# Mutating a minibinder against a halobacterial nucleotidyltransferase

The target was a nucleotidyltransferase from Halobacteria, or possibly one domain of it.

Target sequence: MALSASQEAVLNELVVNIPNSVSWCMFGSTDSVLRGLDDDPADIDVLTTESGAKRFRAVFSDEFVGTHEIGVSQIDEYRVHDEELEVLFSKREREHQEPLVDLGAVELEATADRGIPLLPLKPLVEAYRKIDKHDTADRLEDEFDLTDG

Starting binder sequence: VSEAAVEAFVERRYEEYVRGPGHSPEAFERALDYARLHLESSGIVESFRAFLRRSAERQLRALEAE

The predicted pose of the binder on its target:
């Protein structure tokens, strides 16, 4: 399923305006569509670091709507071209608090045409299992034959 | 924002972009072409040139906030 024109516009804002020095990548159903899965995203989801989230707030300050927490993560919400952009990050690290994905330990991949940053499939599957999205993890493993150890 | 500032933003973004994983000069041009297609043709922005001007303004404002 293809993204809408407004959803594509948001992705193009990210690619053009967020420098590569910021660690960020796609997540959620938008990430799934970019990999060729049949999905219907309602918003655009992005993973980043705490320092990356500050950069998003500086770049998209006019579009900022609010922030809230879900579990160990914080979500900054923006409205860009009438689409909801959700920027997920972890504010602090503790001995018992692990981020959903350690972006400092992952070598991100990128789409060939636009360089949209993507998690490698194995870290992505692990992230979905951590939040109990097993159906999504199963779809990725099946579609890309990841269970072959 | 001046035309020179827009050109400087595009040049700086290009240098940053081609240093990223899986990026290339051709991929950068495709990213700009995708932005042009979806922003201009959909009517979301007045023009691609206006989009680049706004992008340069965002970067300048972000630098001043530091």
């Amino acid at each position: 399923m293809a993204l809408s024109a407004s959803q594509e516009a948001v992705l193009n804002e990210l690619v053009v305006n967020i420098p590569n020095s910021v660690s960020w990548c796609m997540f959620g159903s938008t990430d799934s569509v970019l990999r060729g899965l049949d999905d219907d995203p309602a918003d655009i989801d992005v993973l980043t670091t705490e320092s990356g989230a500050k950069r998003f707030r500086a770049v998209f300050s006019d579009e900022f709507v609010g922030t809230h927490e879900i579990g160990v993560s914080q979500i900054d919400e923006y409205r860009v071209h009438d689409e909801e952009l959700e920027v997920l990050f972890s504010k602090r690290e503790r001995e018992h608090q692990e981020p959903l994905v350690d972006l400092g330990a992952v070598e991100l991949e990128a789409t060939a045409d636009r360089g949209i940053p993507l998690l490698p499939l194995k870290p992505l599957v692990e992230a979905y299992r951590k939040i109990d999205k097993h159906d999504t993890a199963d779809r990725l493993e099946d579609e890309f034959d990841l269970t072959d150890g | 924002v001046s035309e020179a500032a827009v050109e400087a933003f595009v040049e700086r973004r290009y240098e940053e972009y081609v240093r990223g994983p899986g990026h290339s000069p051709e991929a950068f041009e495709r990213a700009l072409d995708y932005a042009r297609l979806h922003l201009e043709s959909s009517g979301i922005v007045e023009s691609f040139r206006a989009f680049l001007r706004r992008s340069a303004e965002r970067q300048l404002r972000a630098l001043e906030a530091e």

All structures and binding effects described here were computed, not measured.

## 1. Ala27 to Lys

Mutating Ala27 to Lys in the binder's second helix left predicted binding essentially unchanged. Alanine had only grazed target Asp113 and Arg114, and lysine found no lasting partner, so little seemed lost or gained. The starting design remained the parent sequence.

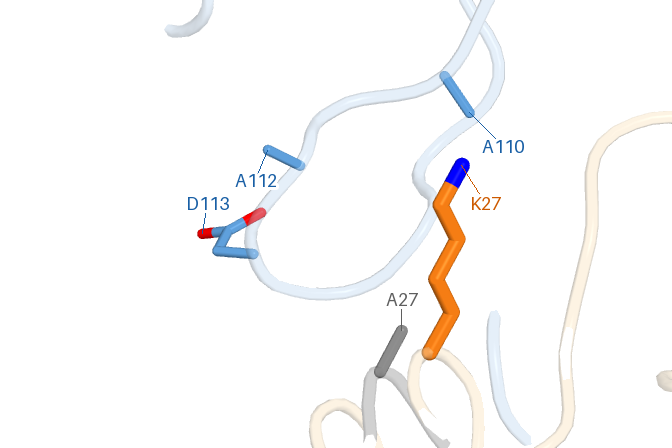
Ala27 to Lys, with the old side chain gray, the new one orange, and target Ala110, Ala112 and Asp113 blue. Only one of the repeated predictions is pictured each time, with dashes for its possible hydrogen bonds; a bond that most other predictions lack is treated as absent in the text.

## 2. His38 to Phe, Val45 to Ile, Ser47 to Ala

Together, His38 to Phe in helix 2 and Val45 to Ile and Ser47 to Ala in the following loop greatly reduced predicted binding. His38 had brushed target Asn12, Val45 had brushed target His81, and Ser47 had no regular partner. The variant could not be placed reliably, and those sparse contacts did not explain why.

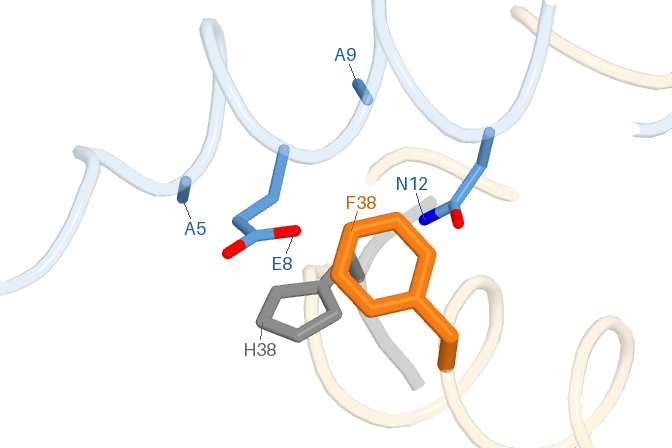
His38 to Phe, overlaid on the parent pose near target Ala5, Glu8, Ala9 and Asn12.

## 3. Phe51 to His

Phe51 to His, in helix 3, was predicted to be very harmful. Phenylalanine had rested against target Glu13 and Val16, whereas the variant had no convincing binding mode. The smaller, more polar ring probably made a poor cover for the valine.

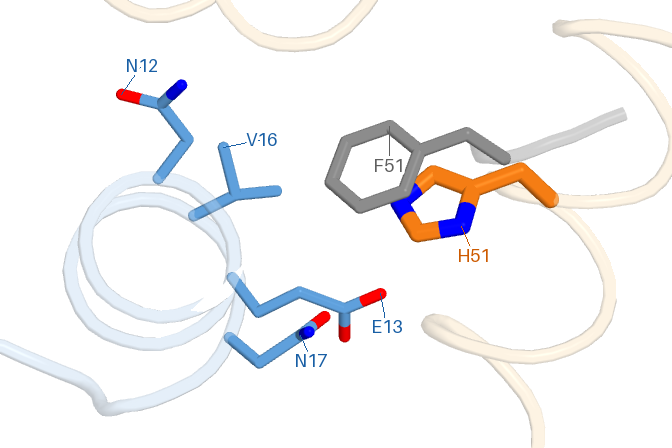
Phe51 to His beside target Asn12, Glu13, Val16 and Asn17.

## 4. Leu39 to Phe

Predicted binding was reduced by Leu39 to Phe in helix 2. Leucine's contact with target Ala9 disappeared, and binder Ile44 lost target Ala9 and His81. Binder Leu32 gained target Val16, while binder Arg54 switched its salt bridge from target Glu63 to Glu13. The bulkier ring may have unsettled the neighboring loop.

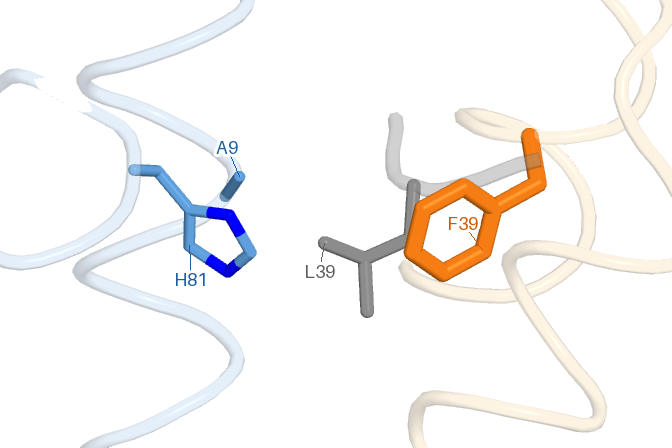
Leu39 to Phe near target Ala9 and His81.

## 5. Leu39 to Arg

At the same position, Leu39 to Arg was predicted to weaken binding severely. No dependable complex emerged. A long, charged side chain was probably ill suited to leucine's place against the methyl group of target Ala9.

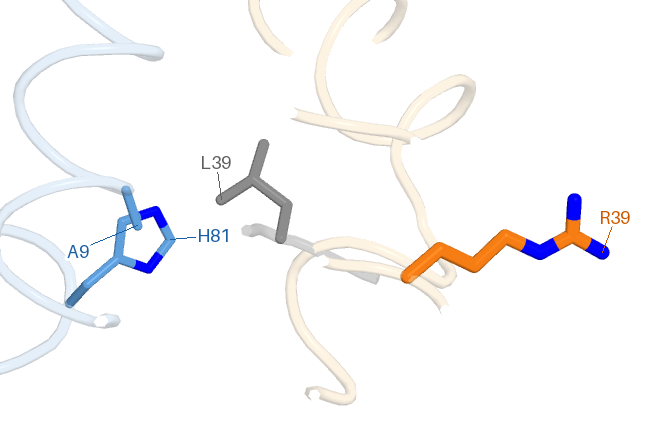
Leu39 to Arg, overlaid on the parent pose near target Ala9 and His81.

## 6. Ser55 to Ala

Ser55 to Ala, in helix 3, improved predicted binding and entered the parent sequence. Serine had hydrogen-bonded to target Asn17; alanine only skimmed that residue and Val16. Binder Phe28 and Ala31 gained packing against target Val16 and Val15, respectively, and binder Tyr17 moved its hydrogen bond from the backbone of target Arg114 to that of Val15. Closer nonpolar packing and alanine's helix preference may have outweighed the lost bond.

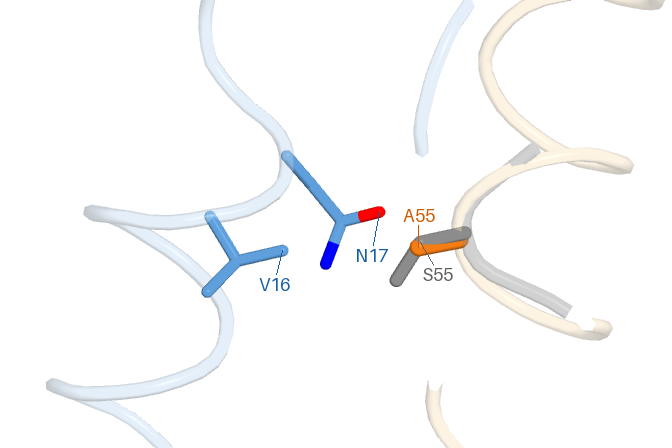
Ser55 to Ala beside target Val16 and Asn17.

## 7. Phe9 to Tyr

With Phe9 to Tyr in helix 1, predicted binding was sharply reduced. Packing against target Val16 gave way to a hydrogen bond with its backbone. That bond perhaps failed to repay the cost of burying a hydroxyl group.

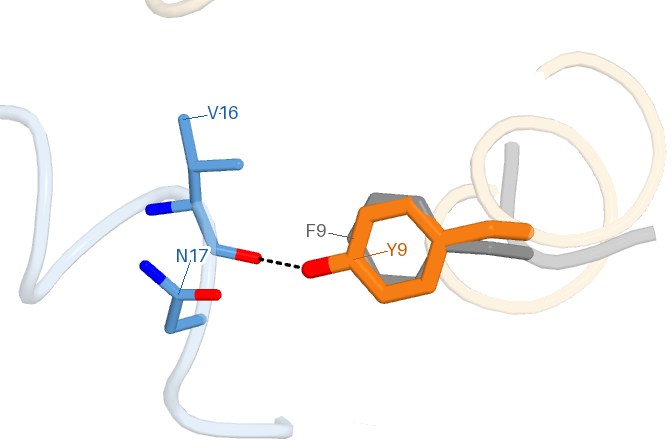
Phe9 to Tyr beside target Val16 and Asn17.

## 8. Arg13 to Glu, Ile44 to Val, Ala55 to Asn

Combining Arg13 to Glu, Ile44 to Val and Ala55 to Asn was predicted to be highly harmful, and no reliable pose remained. In helix 1, Arg13 had donated a hydrogen bond to the backbone of target Val16, which a glutamate side chain could not do. Ile44 had covered target Ala5, Ser6 and His81, and Ala55 had lain near target Val16 and Asn17. Any of these mutations could have contributed.

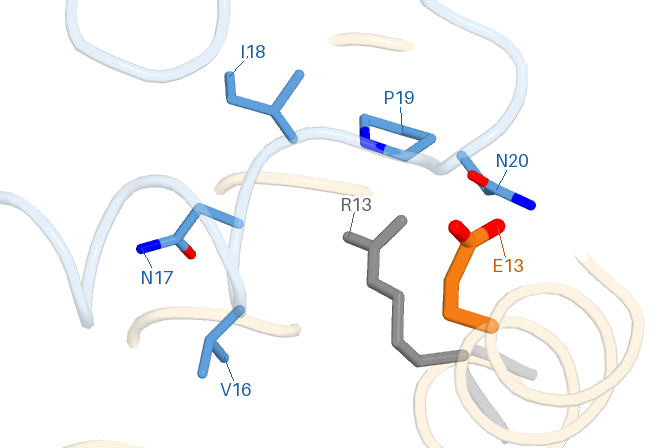
Arg13 to Glu alongside target Val16 through Asn20.

## 9. Arg30 to Gly

Arg30 to Gly, in helix 2, was predicted to weaken binding. Arginine had hydrogen-bonded to the backbone of target Ala112 and Asp113, while glycine scarcely reached that loop. Binder contacts with target Asn20 and Arg114 were also lost, though others formed with Ala5 and Asn12. Glycine's flexibility may have added to the cost.

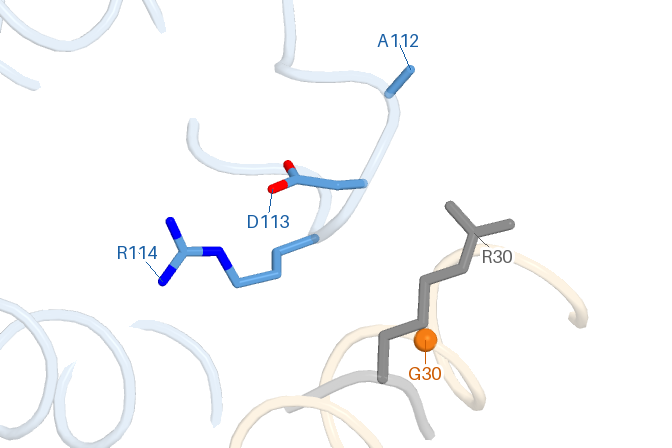
Arg30 to Gly near target Ala112, Asp113 and Arg114.

## 10. Leu39 to Tyr

Leu39 to Tyr greatly reduced predicted binding. Leucine had nestled against target Ala9 and Asn12, but the variant's placement was uncertain. Like phenylalanine and arginine, tyrosine may have been too large for this site.

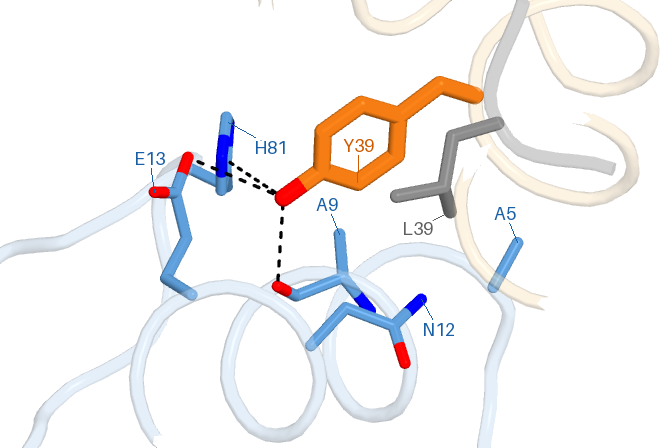
Leu39 to Tyr among target Ala5, Ala9, Asn12, Glu13 and His81.

## 11. Ala27 to Pro

Ala27 to Pro was predicted to strengthen binding substantially and was carried forward. Alanine had by now packed against target Arg114; proline reached Gly115 as well. Binder His23 lost target Asn20, and binder Arg61 lost a hydrogen bond to target Ser61. Near the start of helix 2, proline may have provided a compact, rigid surface that neither alanine nor lysine offered.

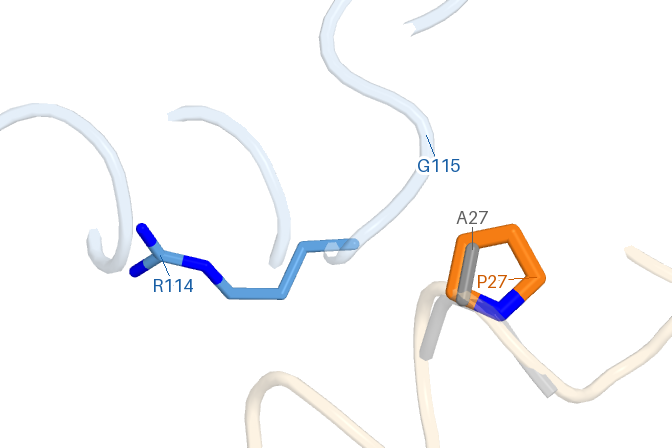
Ala27 to Pro beside target Arg114 and Gly115.

## 12. His23 to Tyr, Gln59 to Asn, Leu63 to Glu

His23 to Tyr in the first loop, with Gln59 to Asn and Leu63 to Glu in helix 3, was predicted to be helpful, and this variant became the parent sequence. None of the replaced residues had kept a stable target contact, nor did Tyr23. Binder Asn59 hydrogen-bonded to target Arg55 and the Asn17 backbone, and binder Glu63 formed a salt bridge with the same arginine.

Binder Arg13 and Glu16 also gained contacts around target Pro19 and Asn20, while Pro27 lost target Gly115. Polar partners for target Arg55 plausibly helped, but no mutation was tested alone.

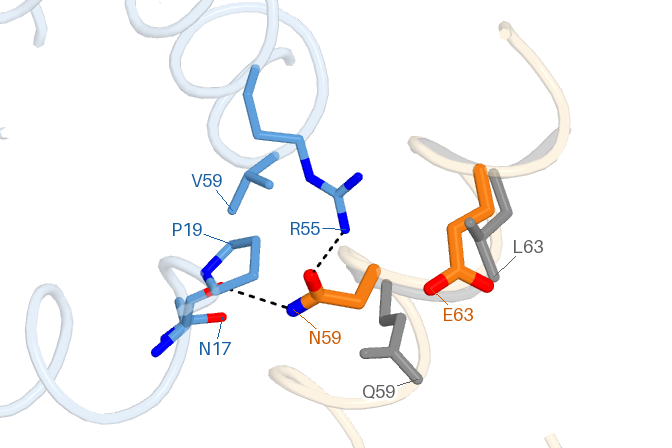
Gln59 to Asn and Leu63 to Glu near target Asn17, Pro19, Arg55 and Val59.

## 13. Tyr17 to Thr

Predicted binding was much reduced by Tyr17 to Thr in helix 1. The aromatic ring had lain against target Asn20, which threonine hardly reached. New packing elsewhere, on target Val59, Arg114 and Gly115, apparently could not compensate for a short side chain less suited to helices.

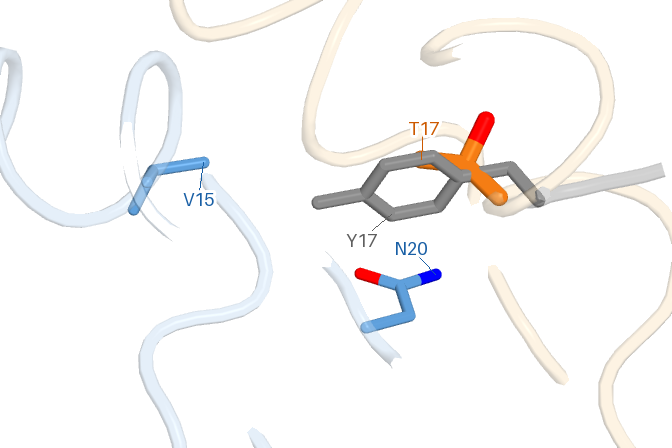
Tyr17 to Thr near target Val15 and Asn20.

## 14. Glu16 to Gln, Ala31 to Ser, Glu66 to Asp

The combination of Glu16 to Gln, Ala31 to Ser and Glu66 to Asp was predicted to weaken binding markedly. Gln16 hydrogen-bonded to target Asn20 through its own backbone but lacked glutamate's packing on Pro19 and Asn20. Ser31 traded target Arg114 for Asn12 and Val15. At the binder's end, the shorter Asp66 lost the salt bridge to target Arg55, as did binder Glu63. These losses probably mattered, though their effects could not be separated.

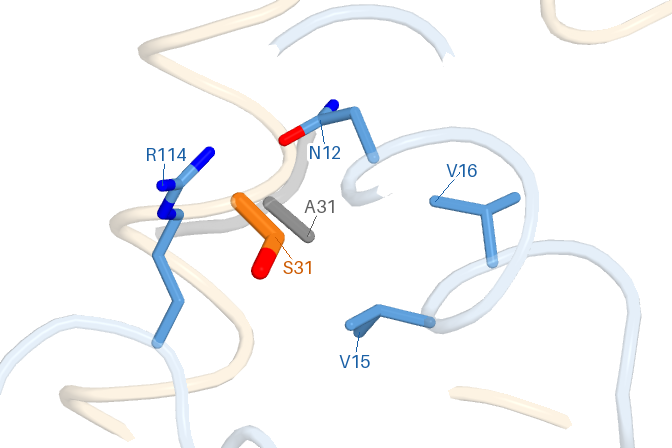
Ala31 to Ser among target Asn12, Val15, Val16 and Arg114.

## 15. Glu16 to Asp, Arg58 to Leu, Asn59 to Phe

Glu16 to Asp, Arg58 to Leu and Asn59 to Phe were jointly predicted to be very harmful, leaving no trustworthy arrangement. Arg58 had formed salt bridges with target Glu13 and Glu63, and Asn59 had bonded to target Asn17 and Arg55. Nonpolar side chains could make none of these bonds, although shortening Glu16 beside target Pro19 and Asn20 may also have hurt.

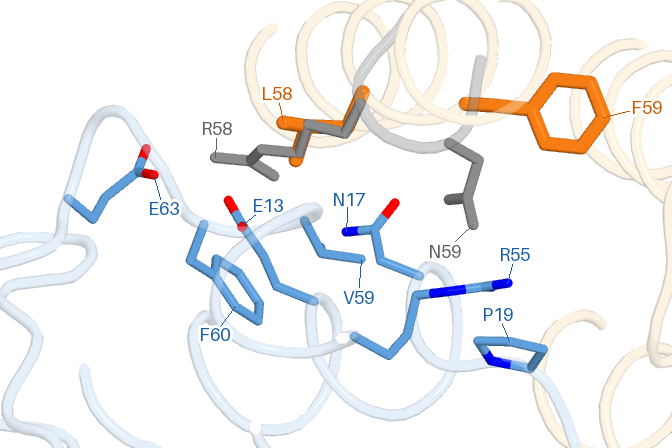
Arg58 to Leu and Asn59 to Phe near target Glu13, Asn17, Arg55 and Glu63.

## 16. Ile44 to Val

On its own, Ile44 to Val reduced predicted binding. This loop residue still met target Ala5, Ala9 and His81 but lost Ser6, suggesting that isoleucine's extra carbon helped fill the site.

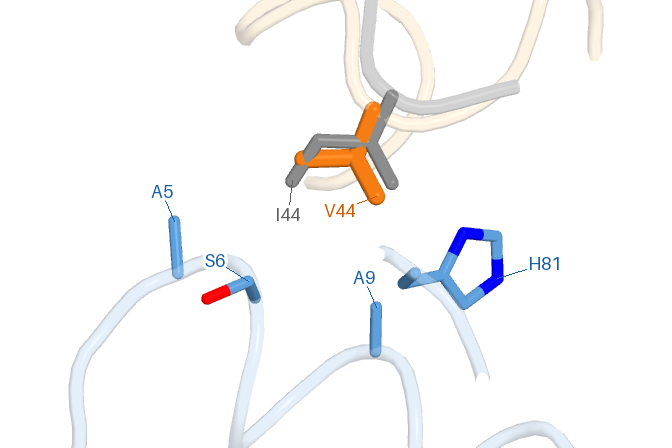
Ile44 to Val among target Ala5, Ser6, Ala9 and His81.

## 17. Arg61 to Tyr

Arg61 to Tyr, in helix 3, was predicted to weaken binding greatly. The salt bridge to target Asp62 vanished, and neutral tyrosine found no replacement partner. Binder Arg13 and Glu63 also lost their bonds to target Asn20 and Arg55, respectively, so the charge pair may have steadied the wider interface.

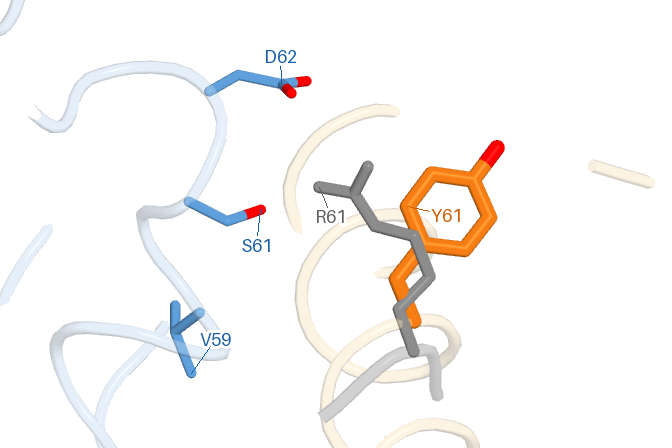
Arg61 to Tyr near target Val59, Ser61 and Asp62.

## The final design and what the predictions favored

Variant 12 was the best overall, with predicted binding greatly improved over the start. It carried His23 to Tyr, Ala27 to Pro, Ser55 to Ala, Gln59 to Asn and Leu63 to Glu; no other mutation was retained.

Final binder sequence: VSEAAVEAFVERRYEEYVRGPGYSPEPFERALDYARLHLESSGIVESFRAFLRRAAERNLRAEEAE

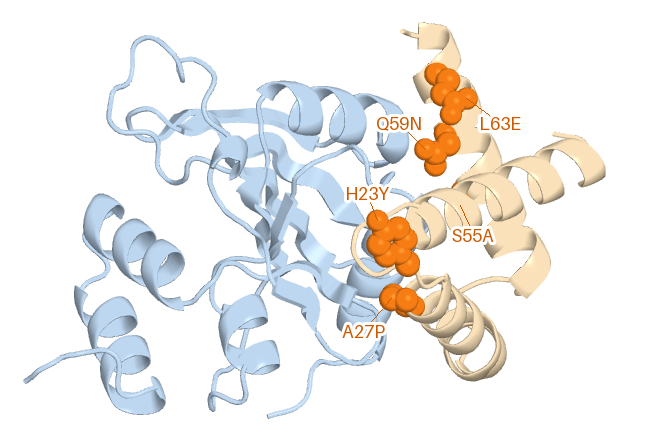
The final complex, with the target pale blue, the binder pale orange and side chains that differ from the start as orange spheres.

The predictions favored a closely fitted nonpolar center, with binder Phe28, Leu32 and Phe51 around target Val16, and Leu39 and Ile44 against target Ala9. They also preferred phenylalanine at binder position 9, a small alanine at 55 and a rigid proline at 27.

Around that center, they favored matched partners. Binder Arg13 and Arg30 donated hydrogen bonds to the target backbone, and binder Glu16 and the Tyr17 ring met target Asn20. Positive side chains at binder positions 58 and 61 faced target Glu13, Glu63 and Asp62, while binder Asn59, Glu63 and Glu66 engaged target Arg55, although the evidence for several of these came only from combined mutations.

The predictions argued against larger residues at binder position 39, more polar rings at 9 and 51, shorter side chains at 17, 30 and 44, and removing the positive charge at 61.